Researcher: The surface this binder covers is a stretch of strands bordered by loops, with aromatic side chains lying among charged ones. It belongs to a DUF1579 domain-containing protein from an Acidobacteriota bacterium.

The target sequence is: MMLILPTIMRRLFFTFAVCFGSLSASGQSAKQLAAVLGSWEGESKCMVADSPCHDEQVLYQITTDRKDPDHLNLDEYKIVDGSPDFMGTLECRYHAKQSALSCTGNTSRQDDWELHVFGESMSGTLKIEGGKLYRRIALHKAKDK

The starting minibinder, 63 residues long, is: LLEEVREFFEAVKSGAITDNREIRQAIARFLQEARAQGDDDALSLLLQVLGYYADRNPYFGDE

In silico complex, binder last:
Amino acid sequence: MMLILPTIMRRLFFTFAVCFGSLSASGQSAKQLAAVLGSWEGESKCMVADSPCHDEQVLYQITTDRKDPDHLNLDEYKIVDGSPDFMGTLECRYHAKQSALSCTGNTSRQDDWELHVFGESMSGTLKIEGGKLYRRIALHKAKDK
Amino acid sequence: LLEEVREFFEAVKSGAITDNREIRQAIARFLQEARAQGDDDALSLLLQVLGYYADRNPYFGDE
Repeated sequence: MMLILPTIMRRLFFTFAVCFGSLSASGQSAKQLAAVLGSWEGESKCMVADSPCHDEQVLYQITTDRKDPDHLNLDEYKIVDGSPDFMGTLECRYHAKQSALSCTGNTSRQDDWELHVFGESMSGTLKIEGGKLYRRIALHKAKDK
Repeated sequence: LLEEVREFFEAVKSGAITDNREIRQAIARFLQEARAQGDDDALSLLLQVLGYYADRNPYFGDE
């Protein structure tokens, strides 16, 4: 019994060391996050007929929040006469497992943004008032500068 | 910068500035400056200004 116990402990320690080496998966999540940061441009399609909402060409700039490293800021612009016009800033949380951003905007409207990242594409929705589809979003990664 | 943002917020709250586009453009200028300087306190306050105005103007960003 004692001779078997040392052998099992040696294998378990080696396995634990390998498992701790596998914690490099945090580096993959940081890579995924870094790929989300920067500029994204494309379209925001209005899905409602009777509102100030209309189809827009958009530019979104995604940056880190230095006070809270667990969430991102998304500055939204629409293109008006070829120039960016600032529309607001969203507070977002990045979900690496889903490759998704969940963002909040106007709290009185219950804005619920859900954006999915796939390579250099990002797409998703804005839902309002507890689930009403308000916008569909389709973006591609822009070159910074 | 933070003091300028505080003064701006008071102007928004008091109704001295009411035009949505004027408010958005001012916020955009302050955000660019706050990020360039790394002024996290000004940035945090600017996000509060956006939240305050958006809650009272549900179509604020759609105009």

How do the two meet?

Modeller: All the structures and outcomes here are computed, and none is measured. The binder's helix 2 lies over target F86, with salt bridges to target D75 and D85. Helix 3 runs past target T89 and N106, and the tail loop reaches target P52, R109, Y134 and R135. This design is our reference until a better predicted binder replaces it.

Researcher: What comes of E33Q/D55E, in helices 2 and 3?

Modeller: It is predicted to bind more tightly and becomes the reference. Binder position 33 has no lasting contact before or after. Binder D55 hydrogen-bonds to target T107 and S108, whereas the longer glutamate only grazes them and N106. The contacts don't explain this gain.

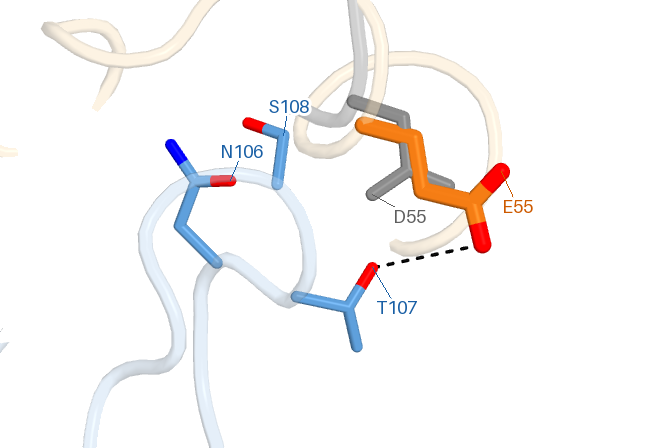
D55E beside target N106, T107 and S108, with the old side chain gray, the new one orange and target residues blue. Only one of the repeated predictions is pictured each time, with dashes for its possible hydrogen bonds; only those that persist from model to model count as bonds in the text.

Researcher: And D40E/E63D, in helix 3 and the tail?

Modeller: The modelled interaction gets weaker. Binder D40 only brushes target R66, and binder E63 skims target P52 and K78. Both swaps keep the charge and alter the reach. The design cannot be placed reliably on the target, so its new contacts are unknown, and the faint old ones explain little.

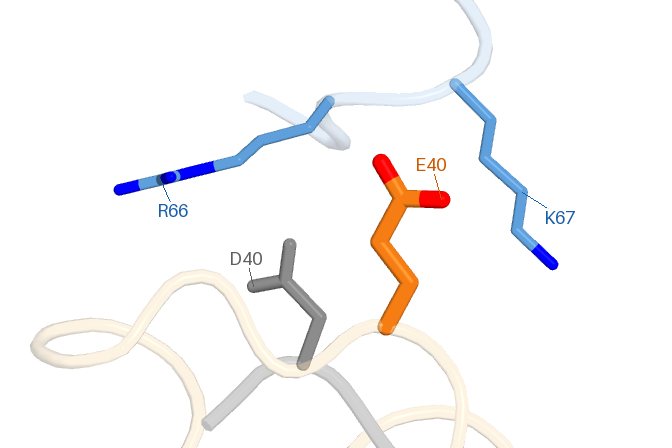
D40E near target R66 and K67.

Researcher: How does L31Q/N57L fare?

Modeller: It is a much poorer predicted binder, with no dependable pose. In helix 2, binder L31 rests against target F86, while N57 in the tail hardly meets target N106. A polar amide probably suits that aromatic ring less well than leucine does here, though either swap could contribute.

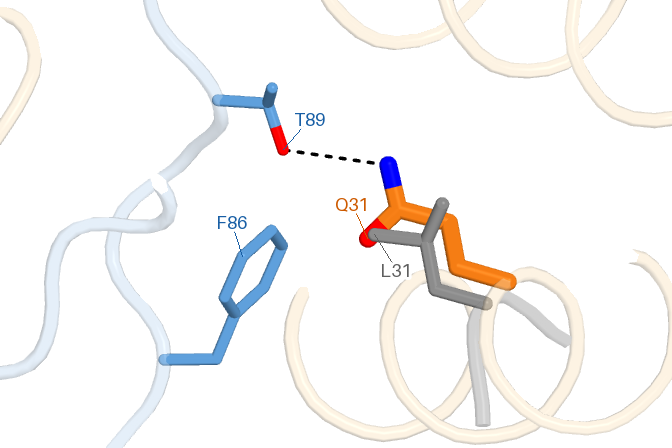
L31Q beside target F86 and T89.

Researcher: What about Q25L/R35Q, both in helix 2?

Modeller: That is a large predicted loss. Binder Q25 hydrogen-bonds to target D85, and binder R35 forms a salt bridge with target D75. The new arrangement is uncertain, but leucine's side chain cannot hydrogen-bond and glutamine has no charge, so both acids plausibly lose a good partner.

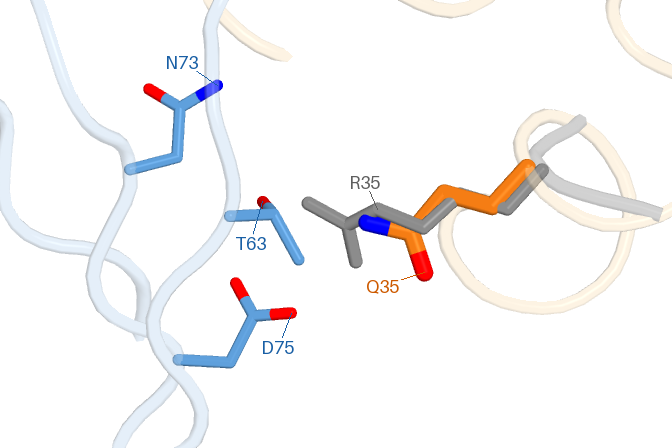
R35Q laid onto the reference pose, with target T63, N73 and D75.

Researcher: In the tail, what does Y59W/E63H do?

Modeller: It is predicted to diminish binding. Binder Y59 lies against target P52, a common pairing of aromatic ring and proline, and binder E63 lightly touches target P52 and K78. Tryptophan may fit less well, or histidine may give up some attraction to the lysine. Without a trustworthy pose, both remain guesses.

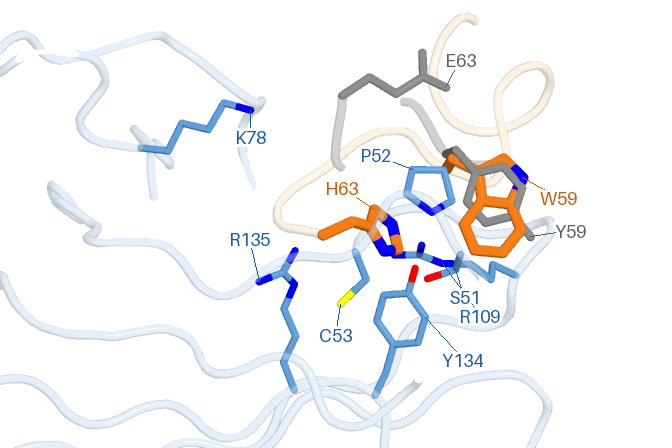
Y59W and E63H overlaid on the reference pose, near target P52, K78, R109 and Y134.

Researcher: And L50A/F60Y?

Modeller: This design is predicted to bind more weakly, and its placement is unclear. Binder L50 reaches from helix 3 to target F86 and T89, while F60 in the tail just grazes target M87. Alanine probably leaves the leucine's patch uncovered, although the tyrosine's added hydroxyl is not tested separately.

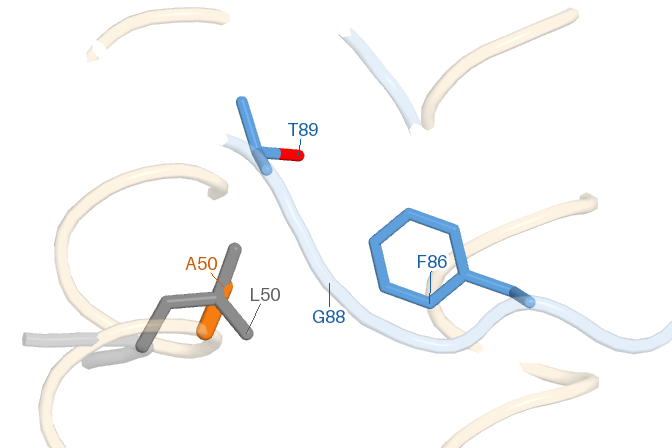
L50A next to target F86, G88 and T89.

Researcher: What happens with R21H/R35L in helix 2?

Modeller: The modelled interaction gets much weaker. Binder R21 and R35 form salt bridges with target D85 and D75, respectively. No clear pose emerges, but histidine is mostly neutral and leucine is nonpolar, so lost charge pairing is a likely cause.

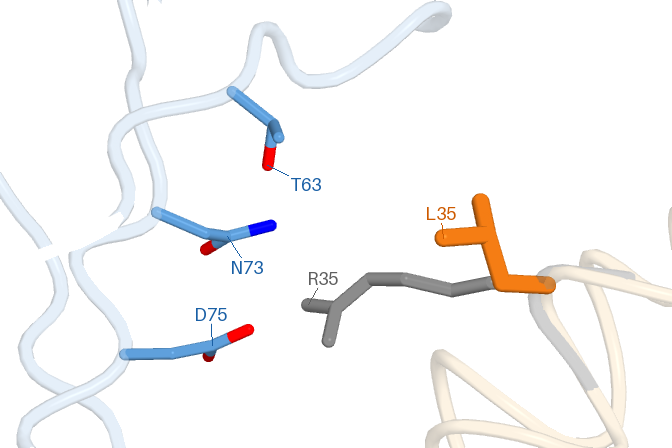
R35L superimposed on the reference pose, beside target T63, N73 and D75.

Researcher: How about L31F/E55D?

Modeller: It is predicted to bind far more weakly, with unresolved geometry. E55D restores the starting aspartate where the glutamate skims target N106, T107 and S108. L31F keeps a hydrophobic side chain where leucine meets target F86, but a bulkier one. Taken with the glutamine design, this suggests that binder position 31 is sensitive to shape as well as polarity.

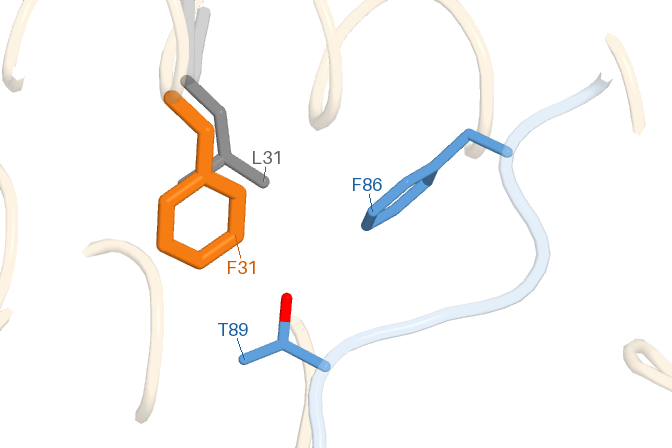
L31F with target F86 and T89.

Researcher: What if the pair is E55D/D62E?

Modeller: That is a predicted loss. Binder D62 sits against target P52, C53 and Y134, hydrogen-bonds to that tyrosine, and forms salt bridges with target R109 and R135. An extra methylene could push its carboxylate out of register. The new pose is uncertain, however, and reverting the lightly engaged E55 may also matter.

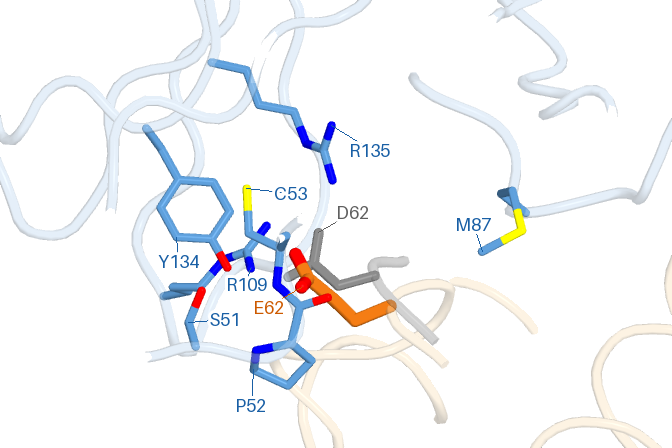
D62E laid onto the reference pose, among target P52, C53, R109, Y134 and R135.

Researcher: And R21K/R35Y?

Modeller: It is a far poorer predicted binder, with no reliable placement. Lysine keeps the positive charge that pairs with target D85, while tyrosine removes the one facing target D75. Every design replacing binder R35 has fallen sharply, which points to its salt bridge, though each carries a second swap.

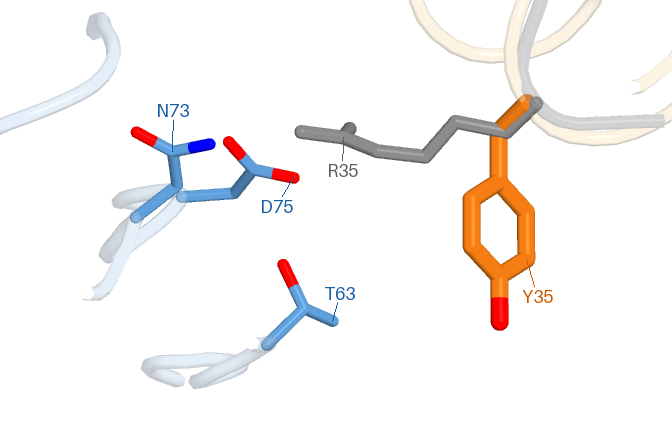
R35Y overlaid on the reference pose, near target T63, N73 and D75.

Researcher: Within helix 3, what does D40W/L47S give?

Modeller: Predicted binding gets weaker. Binder D40 makes only glancing contact with target R66, and binder L47 leans on target T89. Tryptophan trades an acid for a large ring near the arginine, and serine offers less packing surface. Either might hurt, but the pose is too uncertain to tell.

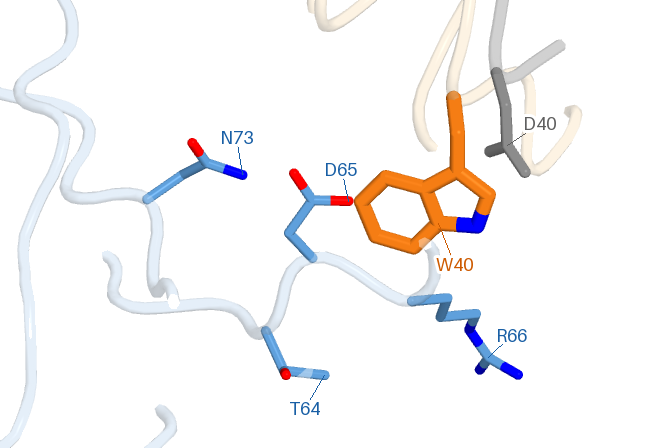
D40W near target T64, D65, R66 and N73.

Researcher: What about P58N/D62G in the tail?

Modeller: It is predicted to diminish binding greatly, and the pose is unsettled. Binder P58 makes a backbone hydrogen bond with target N106, and binder D62 pairs with target R109, R135 and Y134. Glycine removes that carboxylate altogether, and both swaps may make the loop floppier.

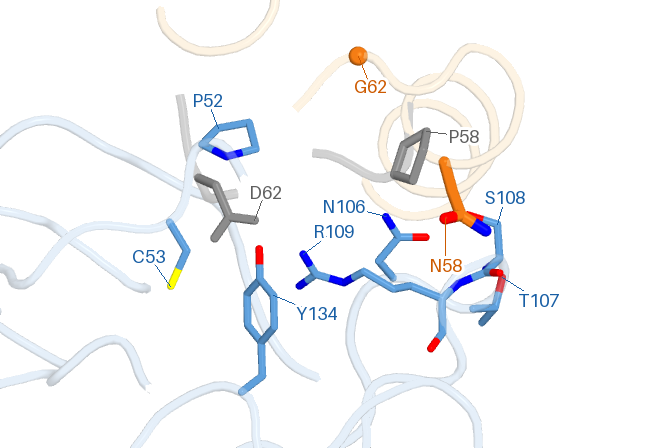
P58N and D62G superimposed on the reference pose, with target P52, N106, R109 and Y134.

Researcher: How does I27Q/A54Q compare?

Modeller: Predicted binding is about the same, so the reference stays. In helix 2, Q27 still lies against target F86. In helix 3, Q54 keeps the packing and backbone hydrogen bond with target N106. Elsewhere, binder D40, F60 and G61 gain contacts with target R66, M87 and K78, respectively, while binder R24 leaves M87. Both swapped sites seem to accept glutamine, perhaps because their contacts survive.

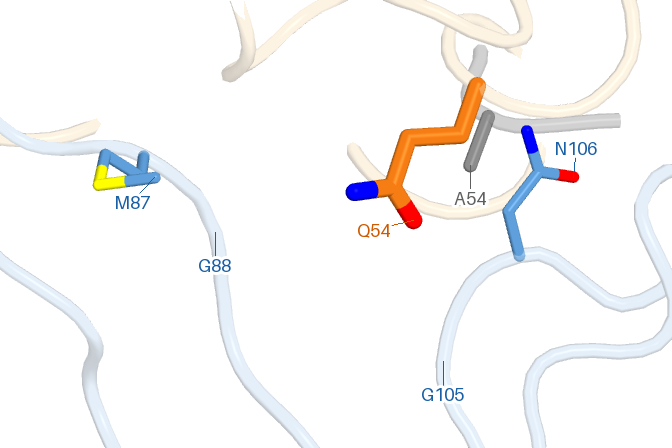
A54Q beside target M87, G88, G105 and N106.

Researcher: And Y59H/D62E?

Modeller: The predicted loss is large, and the new contacts cannot be assigned. Histidine offers target P52 a smaller ring than tyrosine does, and glutamate lengthens the acid that meets target R109 and R135. Both D62E designs fare worse, suggesting that charge alone is not enough there.

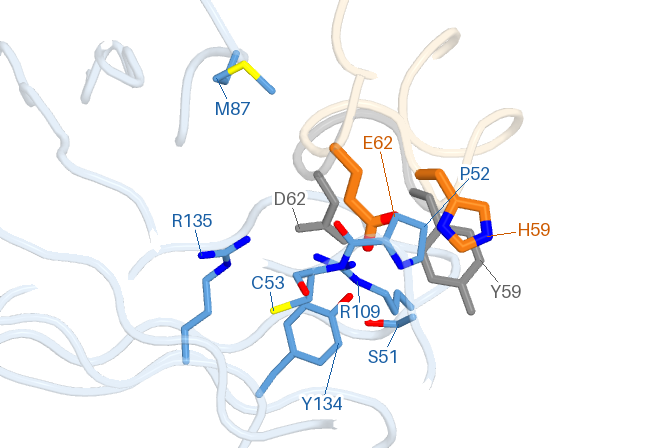
Y59H and D62E laid onto the reference pose, near target P52, R109, Y134 and R135.

Researcher: What comes of A28T/L50Y, in helices 2 and 3?

Modeller: It is predicted to boost binding and becomes the reference. Binder A28 rests on target F86, whereas threonine hydrogen-bonds to that residue's backbone. Binder Y50 keeps leucine's contacts with target F86 and T89 and adds G88. The new bond, the broader coverage or both may help.

The neighbours rearrange too. Binder R24 loses its own bond to the F86 backbone, settles against target D85 and nears the like-charged target K78. Binder R35 gains a hydrogen bond to target Y77. Binder R21 and L47 lose their contacts with target D85 and T89, so those appear dispensable here.

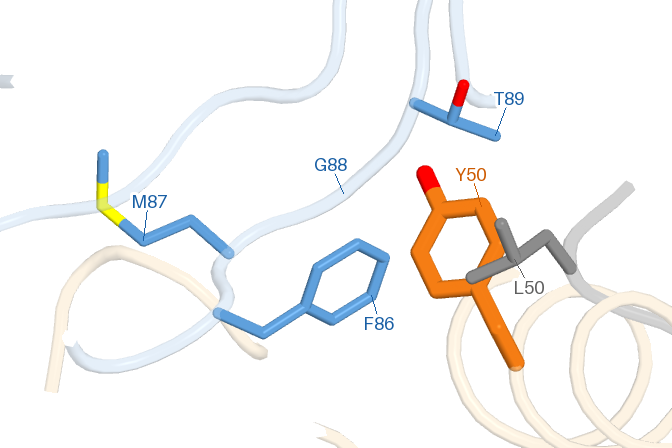
L50Y with target F86, M87, G88 and T89.

Researcher: How does Q32P/E63D fare?

Modeller: The modelled interaction gets much stronger, making this the reference. Binder Q32 grazes target P84, while proline brushes target Q61 and Y77. Binder E63 has a backbone hydrogen bond to target K78 by now, whereas aspartate merely skims K78 and P52. Elsewhere, binder Q25 gains hydrogen bonds to target D85 and the P84 backbone, and binder T28 meets target Y77. Binder R35 loses its bond to Y77, and binder D62 its packing against target Y134.

Proline usually disrupts a helix, and here it may reshape helix 2 usefully. E63D also appears in an earlier predicted loss, which hints at the proline, but neither swap is isolated and their own contacts don't explain the gain.

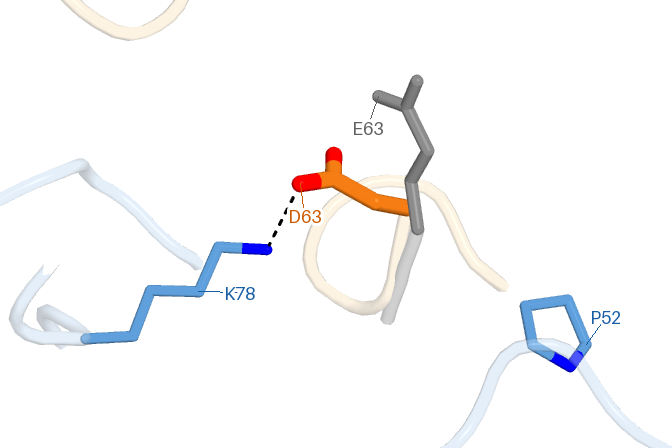
E63D near target P52 and K78.

Researcher: Which design comes out best overall?

Modeller: That one, carrying A28T/Q32P/E33Q/L50Y/D55E/E63D. It is predicted to bind far more tightly than the start, with a confidently modelled interface.

Its sequence is: LLEEVREFFEAVKSGAITDNREIRQAITRFLPQARAQGDDDALSLLLQVYGYYAERNPYFGDD

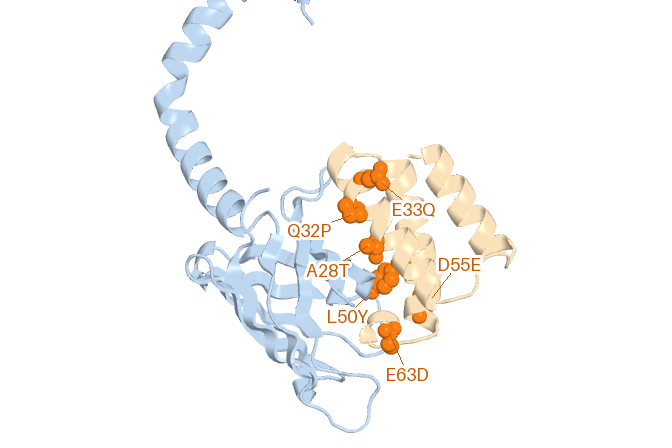
The whole final complex, with the target pale blue, the binder pale orange and side chains that differ from the start as orange spheres.

Researcher: So what does this target want from a binder?

Modeller: The swaps come in pairs, so preferences at single positions are inferences. The predictions favor surrounding target F86 with binder leucine at 31, tyrosine at 50 and a more tolerant position 27, while threonine at 28 bonds to its backbone. They favor binder R35 opposite target D75, and binder R24 and Q25 at target D85, with proline at 32 possibly helping to seat that helix. In the tail, they favor Y59 against target P52 and the short acid D62 at target R109, R135 and Y134. They argue against removing the binder's charge at 35, putting a polar or bulkier side chain at 31, shrinking 50, exchanging the ring at 59, and lengthening or removing the acid at 62.